Scientist: The target is an acetyltransferase (GNAT) domain-containing protein from Bacillaceae: MDEITVAQMTFEEISPIVPYVIKGRMRVRNTENTIWFGAKLGDEIVGVVSCVLRRSYVYYNSDFVRKEYRKKGIYARLFEERDKFVLTLNRDLIKAKCTPNSLNHYLKNGFVATAKGRSLTPVERRI

The starting antibody Fv, numbered sequentially along each chain, is: VH: QVQLVQSGAEVKKPGASVKVSCKAFGYTFTDHLIHWVRQAPGQGLEWVGWIFPYSSFTNYAQKFQGRVTMTRDTSISTAYMELSRLRSDDTAVYYCARLPRGESRTYIWGQGTMVTVSS VL: DIQMTQSPSSVSASVGDRVTIACRASESVDDALNWYQQRPGKAPQLLIYAASRLQSGVPSRFSGSGSGTDFTLTINSLQPEDFATYYCQQDVSLKLTFGGGTKLEIK

The predicted pose of the binder on its target:
């Protein structure tokens, strides 16, 4: 319906979403090895994901879509955009720790659980 | 046949700009980073930066920040590197390359573009 | 930024010699380390990837070793075509870097 754009962005560009992420009890960390991807509706940032370059793998992090914009395929588009970039890198392993809400999407995208977790499920995908 | 084909040699005056092109053949242009690397006569290889053709996002070496612009045209599978405010120490062969990644053994270098900056 | 220090900057050797070239990274790059050979007037050619794996078509007299910060390229029994410049290169970070190069000259 409305035009949502999804793209790689700087931290400054995605930063308007940070108060929403924190209210959702998630941490936001920006380092020199963090790559951000955002979803916009007009000038409004409505969703974010990130990846962090580690020595031997890529860590997926900061998966968040604002509540009123969920179930519109935005998360799937953010996930795909991040994957596209990561496939250009010199790592063949992706790791993440999934909430119950995100786990199913990771499993559908070829991730496997690597351990039992209390609140977070560690997952990985070899690429 | 996978290859990168670059534009021809350039001779420029100090203060001018140069734009070098790099056309990709035989693979999906938008799936891979394009790196730019230069080599001054008798010197080593110097990374200039990369562009991701899918998103047009770039990453430049600090030395070139503010003077280099990398762009692409996905309709013709071509990447560009423009270097402005040229000076004599920008004289070099400029390569575009798709470098090896992870366990992948595939890589391609363009043939190089000589850029000469002389007063 | 990750800095790559290569040594020696040049070496004179004879056909049949064994030569080693060292590369040190300022922080760990695990095994994300490539070695290139460059002959005069030519683009660099990949010899070794992932620190120790030979690129297809590269003679077995070339070998790479190391992980983390310290890496070595070894050429056993030098041939006339091996007189070239050799570069290490890390690609673990978004800001790639090359070593300064080692020029291998005939004695």

Colleague: All structures and binding changes here are computed predictions, not measurements.

Scientist: The first step is VH Phe57Arg, replacing a CDR-H2 ring that rests against the target's Gln8, Met9 and Thr10. Does it loosen the binder's hold?

Colleague: Yes, the predicted hold is greatly reduced. The variant cannot be placed reliably, so its contacts are unknown, but arginine probably replaces the ring's flat packing surface poorly. The starting design remains our template.

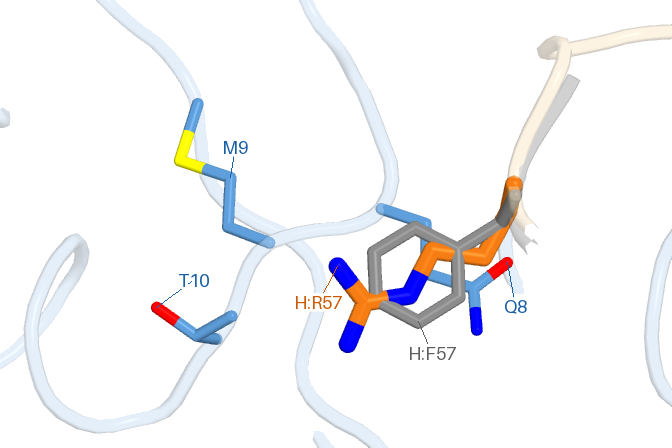
VH Phe57Arg is overlaid on the earlier pose, with the old side chain gray, the new one orange, and target Gln8, Met9 and Thr10 blue. Throughout, dashed lines are the polar contacts of just the one model drawn; the text goes by what most predictions agree on, which may be fewer bonds.

Scientist: In CDR-H3, VH Gly102 only grazes target Leu89 and Asn90. How is binding affected by Gly102Arg?

Colleague: Very positively, by prediction. The arginine's backbone hydrogen-bonds to target Asn90, and the residue lies along Asn90, Arg91 and Asp92. A long, positive side chain likely fills empty space while complementing that aspartate. This variant becomes the template.

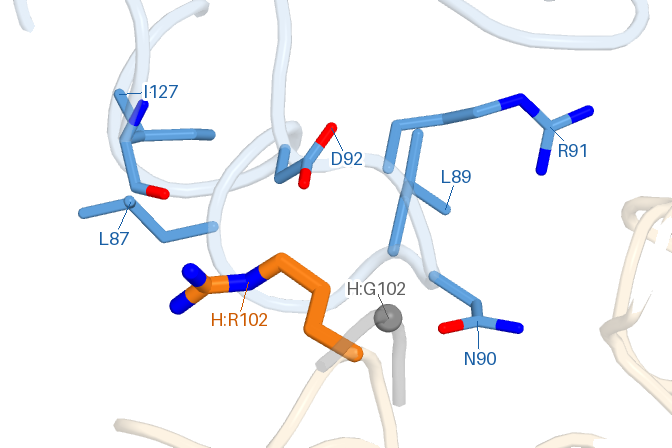
VH Gly102Arg is shown with target Leu89, Asn90, Arg91 and Asp92.

Scientist: VL Val92, in CDR-L3, hydrogen-bonds through its backbone to target Arg91. Would you expect Val92Asp to help engagement?

Colleague: No, modelled engagement seems unaffected. Aspartate keeps that bond and adds a salt bridge to Arg91, but VH Arg102 and VL Asp91 lose their packing against target Asn90. The gain and losses may cancel. Valine stays.

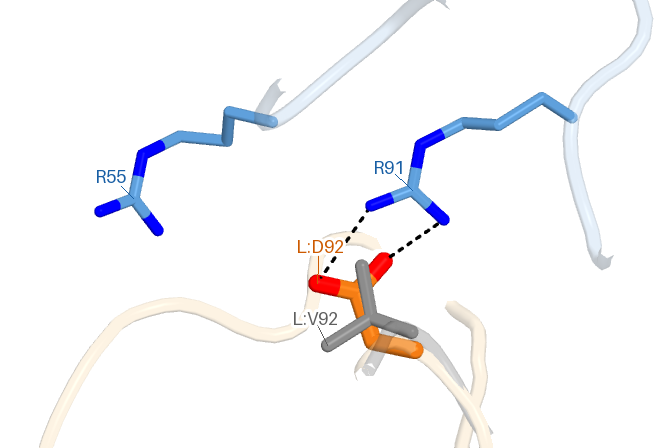
VL Val92Asp appears beside target Arg55 and Arg91.

Scientist: What affinity change is expected for VH Arg102Gln, which replaces the arginine lying along target Asn90, Arg91 and Asp92?

Colleague: A predicted decrease. Glutamine preserves the backbone bond to Asn90 but not the packing, and VL Asp91 loses its own backbone bond to that target residue. A shorter, neutral side chain seems a poorer match, so arginine stays.

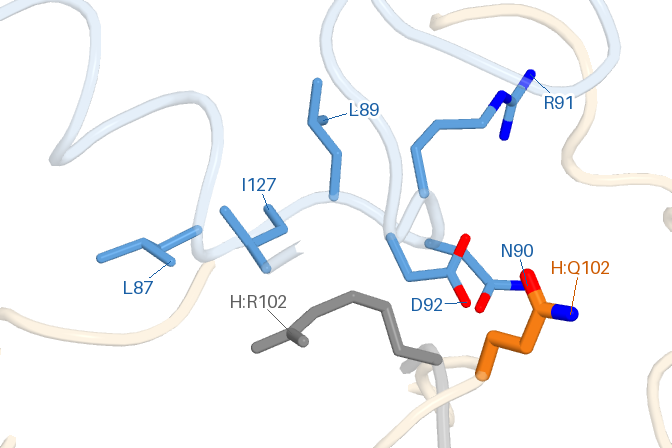
VH Arg102Gln is shown near target Asn90, Arg91 and Asp92.

Scientist: VH Leu33, in CDR-H1, sits against target Thr88. Suppose Leu33His were present. Would the binder be poorer?

Colleague: Yes, it is predicted to be far poorer. Histidine still touches Thr88 and even hydrogen-bonds to it, but VH Phe52 loses contact with target Lys84. The polar ring may disturb neighbouring packing at a cost the new bond cannot repay. The template keeps leucine.

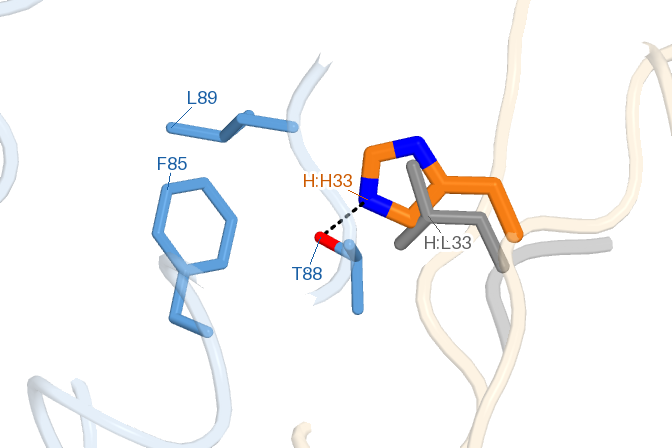
VH Leu33His is drawn with target Phe85, Thr88 and Leu89.

Scientist: Back at VH Arg102, with its backbone bond to target Asn90 and its reach to Asp92, does Arg102Pro reduce the hold?

Colleague: Yes, the computed hold is reduced. Proline touches target Asn90 and Arg91, but the hydrogen bond and the Asp92 contact disappear, plausibly because it has no backbone NH, little reach and no charge. It is not carried forward.

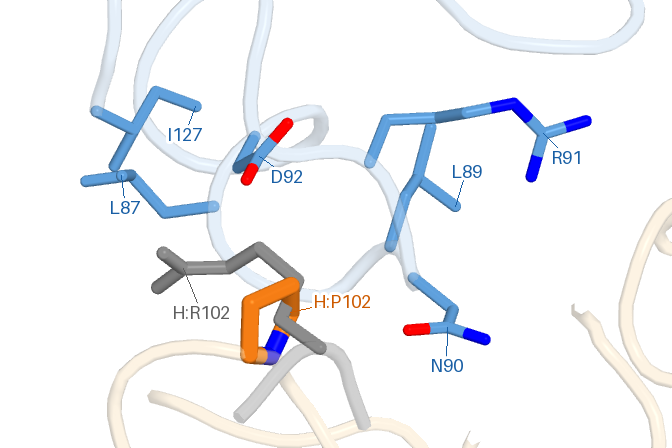
VH Arg102Pro appears with target Asn90, Arg91 and Asp92.

Scientist: How is binding affected by VH Arg102Glu, replacing the same arginine beside target Asn90, Arg91 and Asp92?

Colleague: Very negatively, in the prediction. No dependable bound arrangement emerges, so repulsion from target Asp92 is only an inference, though it fits the smaller penalties for neutral glutamine and proline. The template is unchanged.

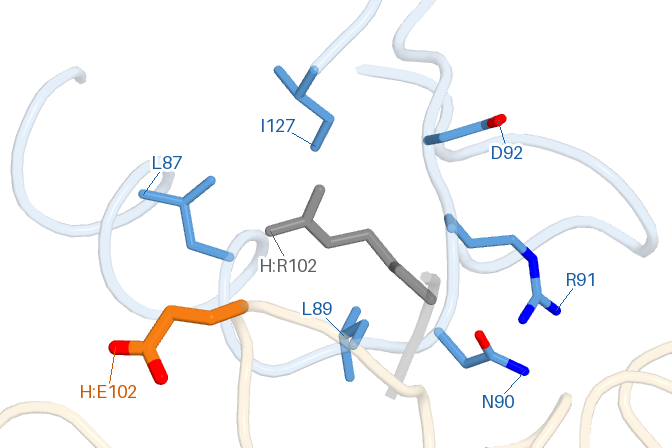
VH Arg102Glu is overlaid on the earlier pose near target Asn90, Arg91 and Asp92.

Scientist: Its neighbour VH Arg101 hydrogen-bonds to the backbone of target Leu87 and leans on Thr88. Would you expect Arg101Met to help engagement?

Colleague: No, it is expected to hinder engagement. Methionine retains the Thr88 contact but cannot donate the hydrogen bond, and VL Asp91 loses its backbone bond to target Asn90. Arginine's polar tip apparently matters, and it stays.

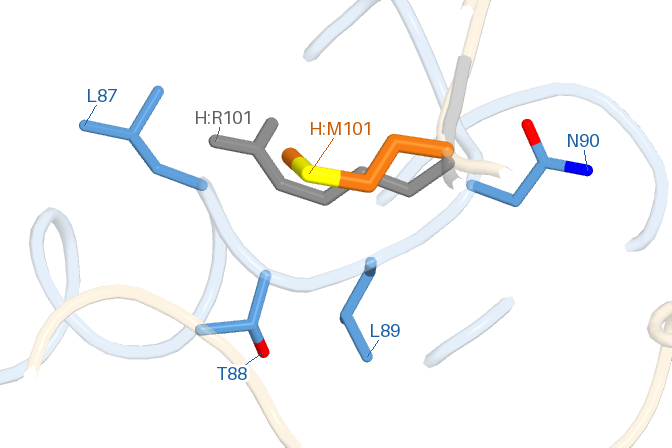
VH Arg101Met is shown with target Leu87, Thr88 and Asn90.

Scientist: VH Tyr54, in CDR-H2, hydrogen-bonds to target Glu81 and lies against both Glu81 and Lys84. What is the expected affinity change for Tyr54Asp?

Colleague: A large predicted decrease. Aspartate forms a salt bridge with Lys84 but brings negative charge close to Glu81. VH Phe57 also loses contact with target Met9, and VL Asp91 its backbone bond to target Asn90. Repulsion and lost packing probably outweigh the bridge, so tyrosine remains.

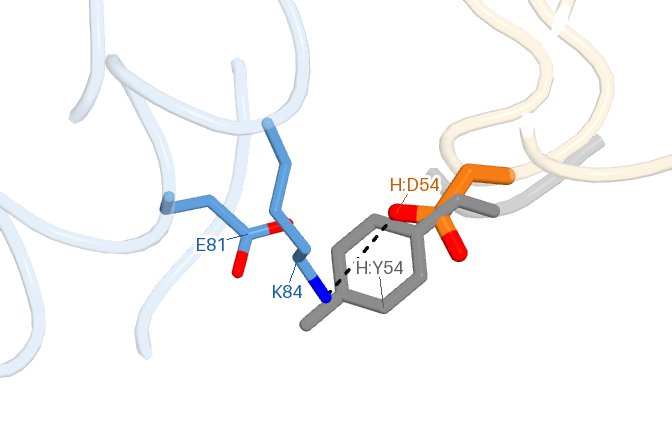
VH Tyr54Asp appears beside target Glu81 and Lys84.

Scientist: VH Glu103, in CDR-H3, sits near the likewise negative target Asp92. With Glu103Arg, would the binder be poorer?

Colleague: No, the prediction is a better binder. Arginine hydrogen-bonds to the backbone of target Leu87 and contacts Leu87 and Ile127, although VH Arg102 gives up its packing against target Asn90. Relieved repulsion and added contact could both contribute. This substitution joins the template.

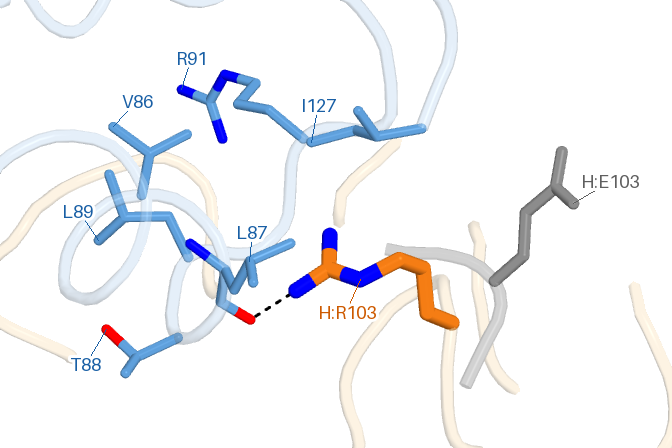
VH Glu103Arg is shown near target Leu87 and Ile127, with the old binder overlaid on the new pose.

Scientist: In this template, VH Asp31 of CDR-H1 merely brushes target Thr88. Does Asp31Gln weaken the hold?

Colleague: No, the modelled hold is about the same. Glutamine also makes only glancing contact with Thr88, suggesting that the position is peripheral in this pose. Aspartate stays.

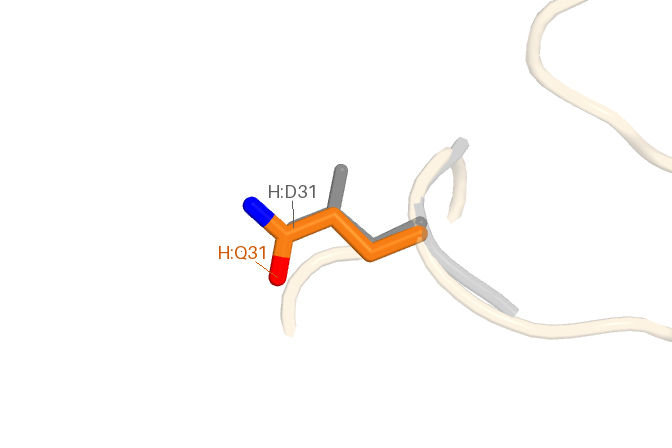
VH Asp31Gln is shown with no target residue close enough to draw.

Scientist: VH Arg102 now touches target Asp92 and keeps its backbone bond to Asn90. How is binding affected by the reversion Arg102Gly?

Colleague: Negatively, as computed. Glycine bonds backbone to backbone with target Leu89 instead. VL Asp91 gains a backbone bond to target Arg91 and VL Leu94 meets target Phe85, but VH Ser55 loses its hydrogen bond to target Gln8, and VL Glu27 approaches the like-charged target Glu32. Arginine may help seat the wider interface, and it is retained.

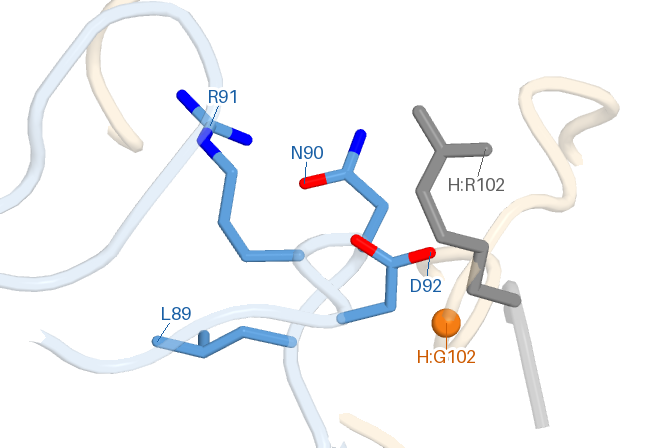
VH Arg102Gly is drawn with target Leu89, Asn90, Arg91 and Asp92.

Scientist: VL Ala32, in CDR-L1, scarcely reaches target Asn90. Would you expect Ala32Tyr to help engagement?

Colleague: Yes, it is predicted to help. Tyrosine hydrogen-bonds to the backbone of Asn90 and rests against target Asn90 and Arg91. VH Ser55 gains packing with target Gln8, while VL Asp91 loses packing with Asn90. The ring likely spans a gap that alanine leaves open, and the template takes it on.

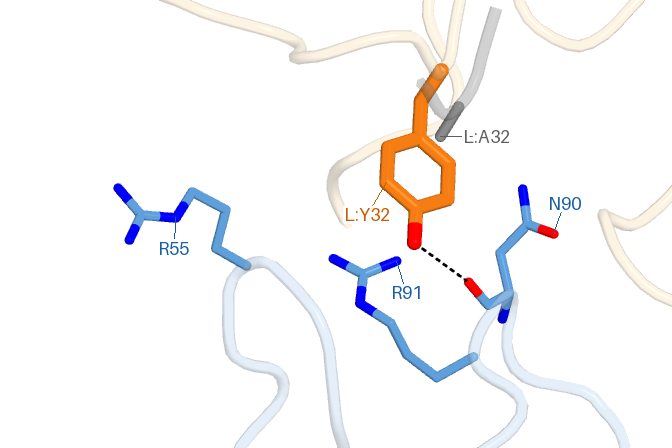
VL Ala32Tyr appears with target Arg55, Asn90 and Arg91.

Scientist: VH Arg103 now contacts target Asp92 and Ile127, hydrogen-bonding to the latter's backbone. What affinity change is expected for Arg103Trp?

Colleague: None to speak of is predicted. Tryptophan loses the bond but covers target Leu87, Arg91, Asp92 and Ile127. Broader packing may compensate, which suggests that positive charge is optional here. The template keeps arginine.

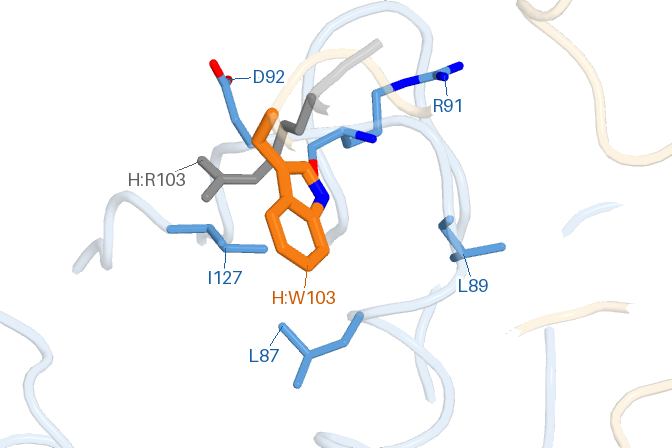
VH Arg103Trp is shown with target Leu87, Arg91, Asp92 and Ile127.

Scientist: Which design ranks best overall?

Colleague: VH Gly102Arg + VH Glu103Arg + VL Ala32Tyr, which has a confidently modelled interface and is predicted to bind far better than the start: VH: QVQLVQSGAEVKKPGASVKVSCKAFGYTFTDHLIHWVRQAPGQGLEWVGWIFPYSSFTNYAQKFQGRVTMTRDTSISTAYMELSRLRSDDTAVYYCARLPRRRSRTYIWGQGTMVTVSS VL: DIQMTQSPSSVSASVGDRVTIACRASESVDDYLNWYQQRPGKAPQLLIYAASRLQSGVPSRFSGSGSGTDFTLTINSLQPEDFATYYCQQDVSLKLTFGGGTKLEIK

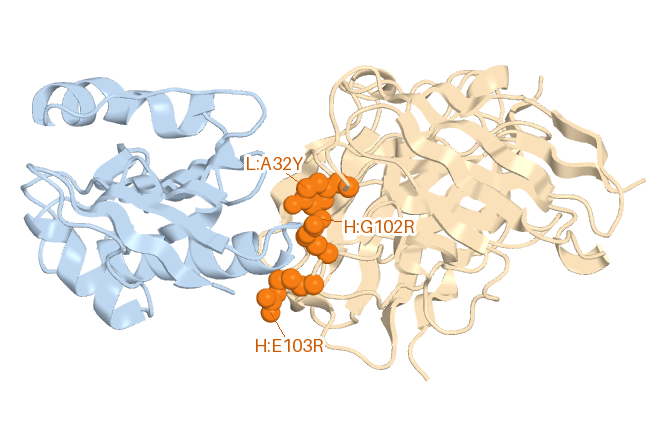
The final complex shows the target in pale blue and the binder in pale orange, with side chains that differ from the start as orange spheres.

Scientist: What does this target want from a binder?

Colleague: The predictions favor aromatic and nonpolar side chains along the target helix bearing Glu81, Lys84, Phe85 and Thr88, supplied by VH Leu33, Trp50, Phe52 and Tyr54. VH Phe57 covers target Gln8 and Met9, and VL Leu94 meets target Ile35 and Leu53. The case for Trp50, Phe52 and Leu94 rests on contacts alone.

Around the target's Leu87 to Asp92 stretch, they favor arginine at VH 101 and 102, a large residue such as arginine or tryptophan at VH 103, and tyrosine at VL 32, with VL Asp91 and Val92 hydrogen-bonding to the target loop.

They disfavor acidic residues facing target Glu81 or Asp92, shorter side chains at VH 102, and trading the packing at VH 33, 54 or 57 for polar or charged groups. A new hydrogen bond or salt bridge is no guarantee of a predicted gain when the surrounding fit suffers.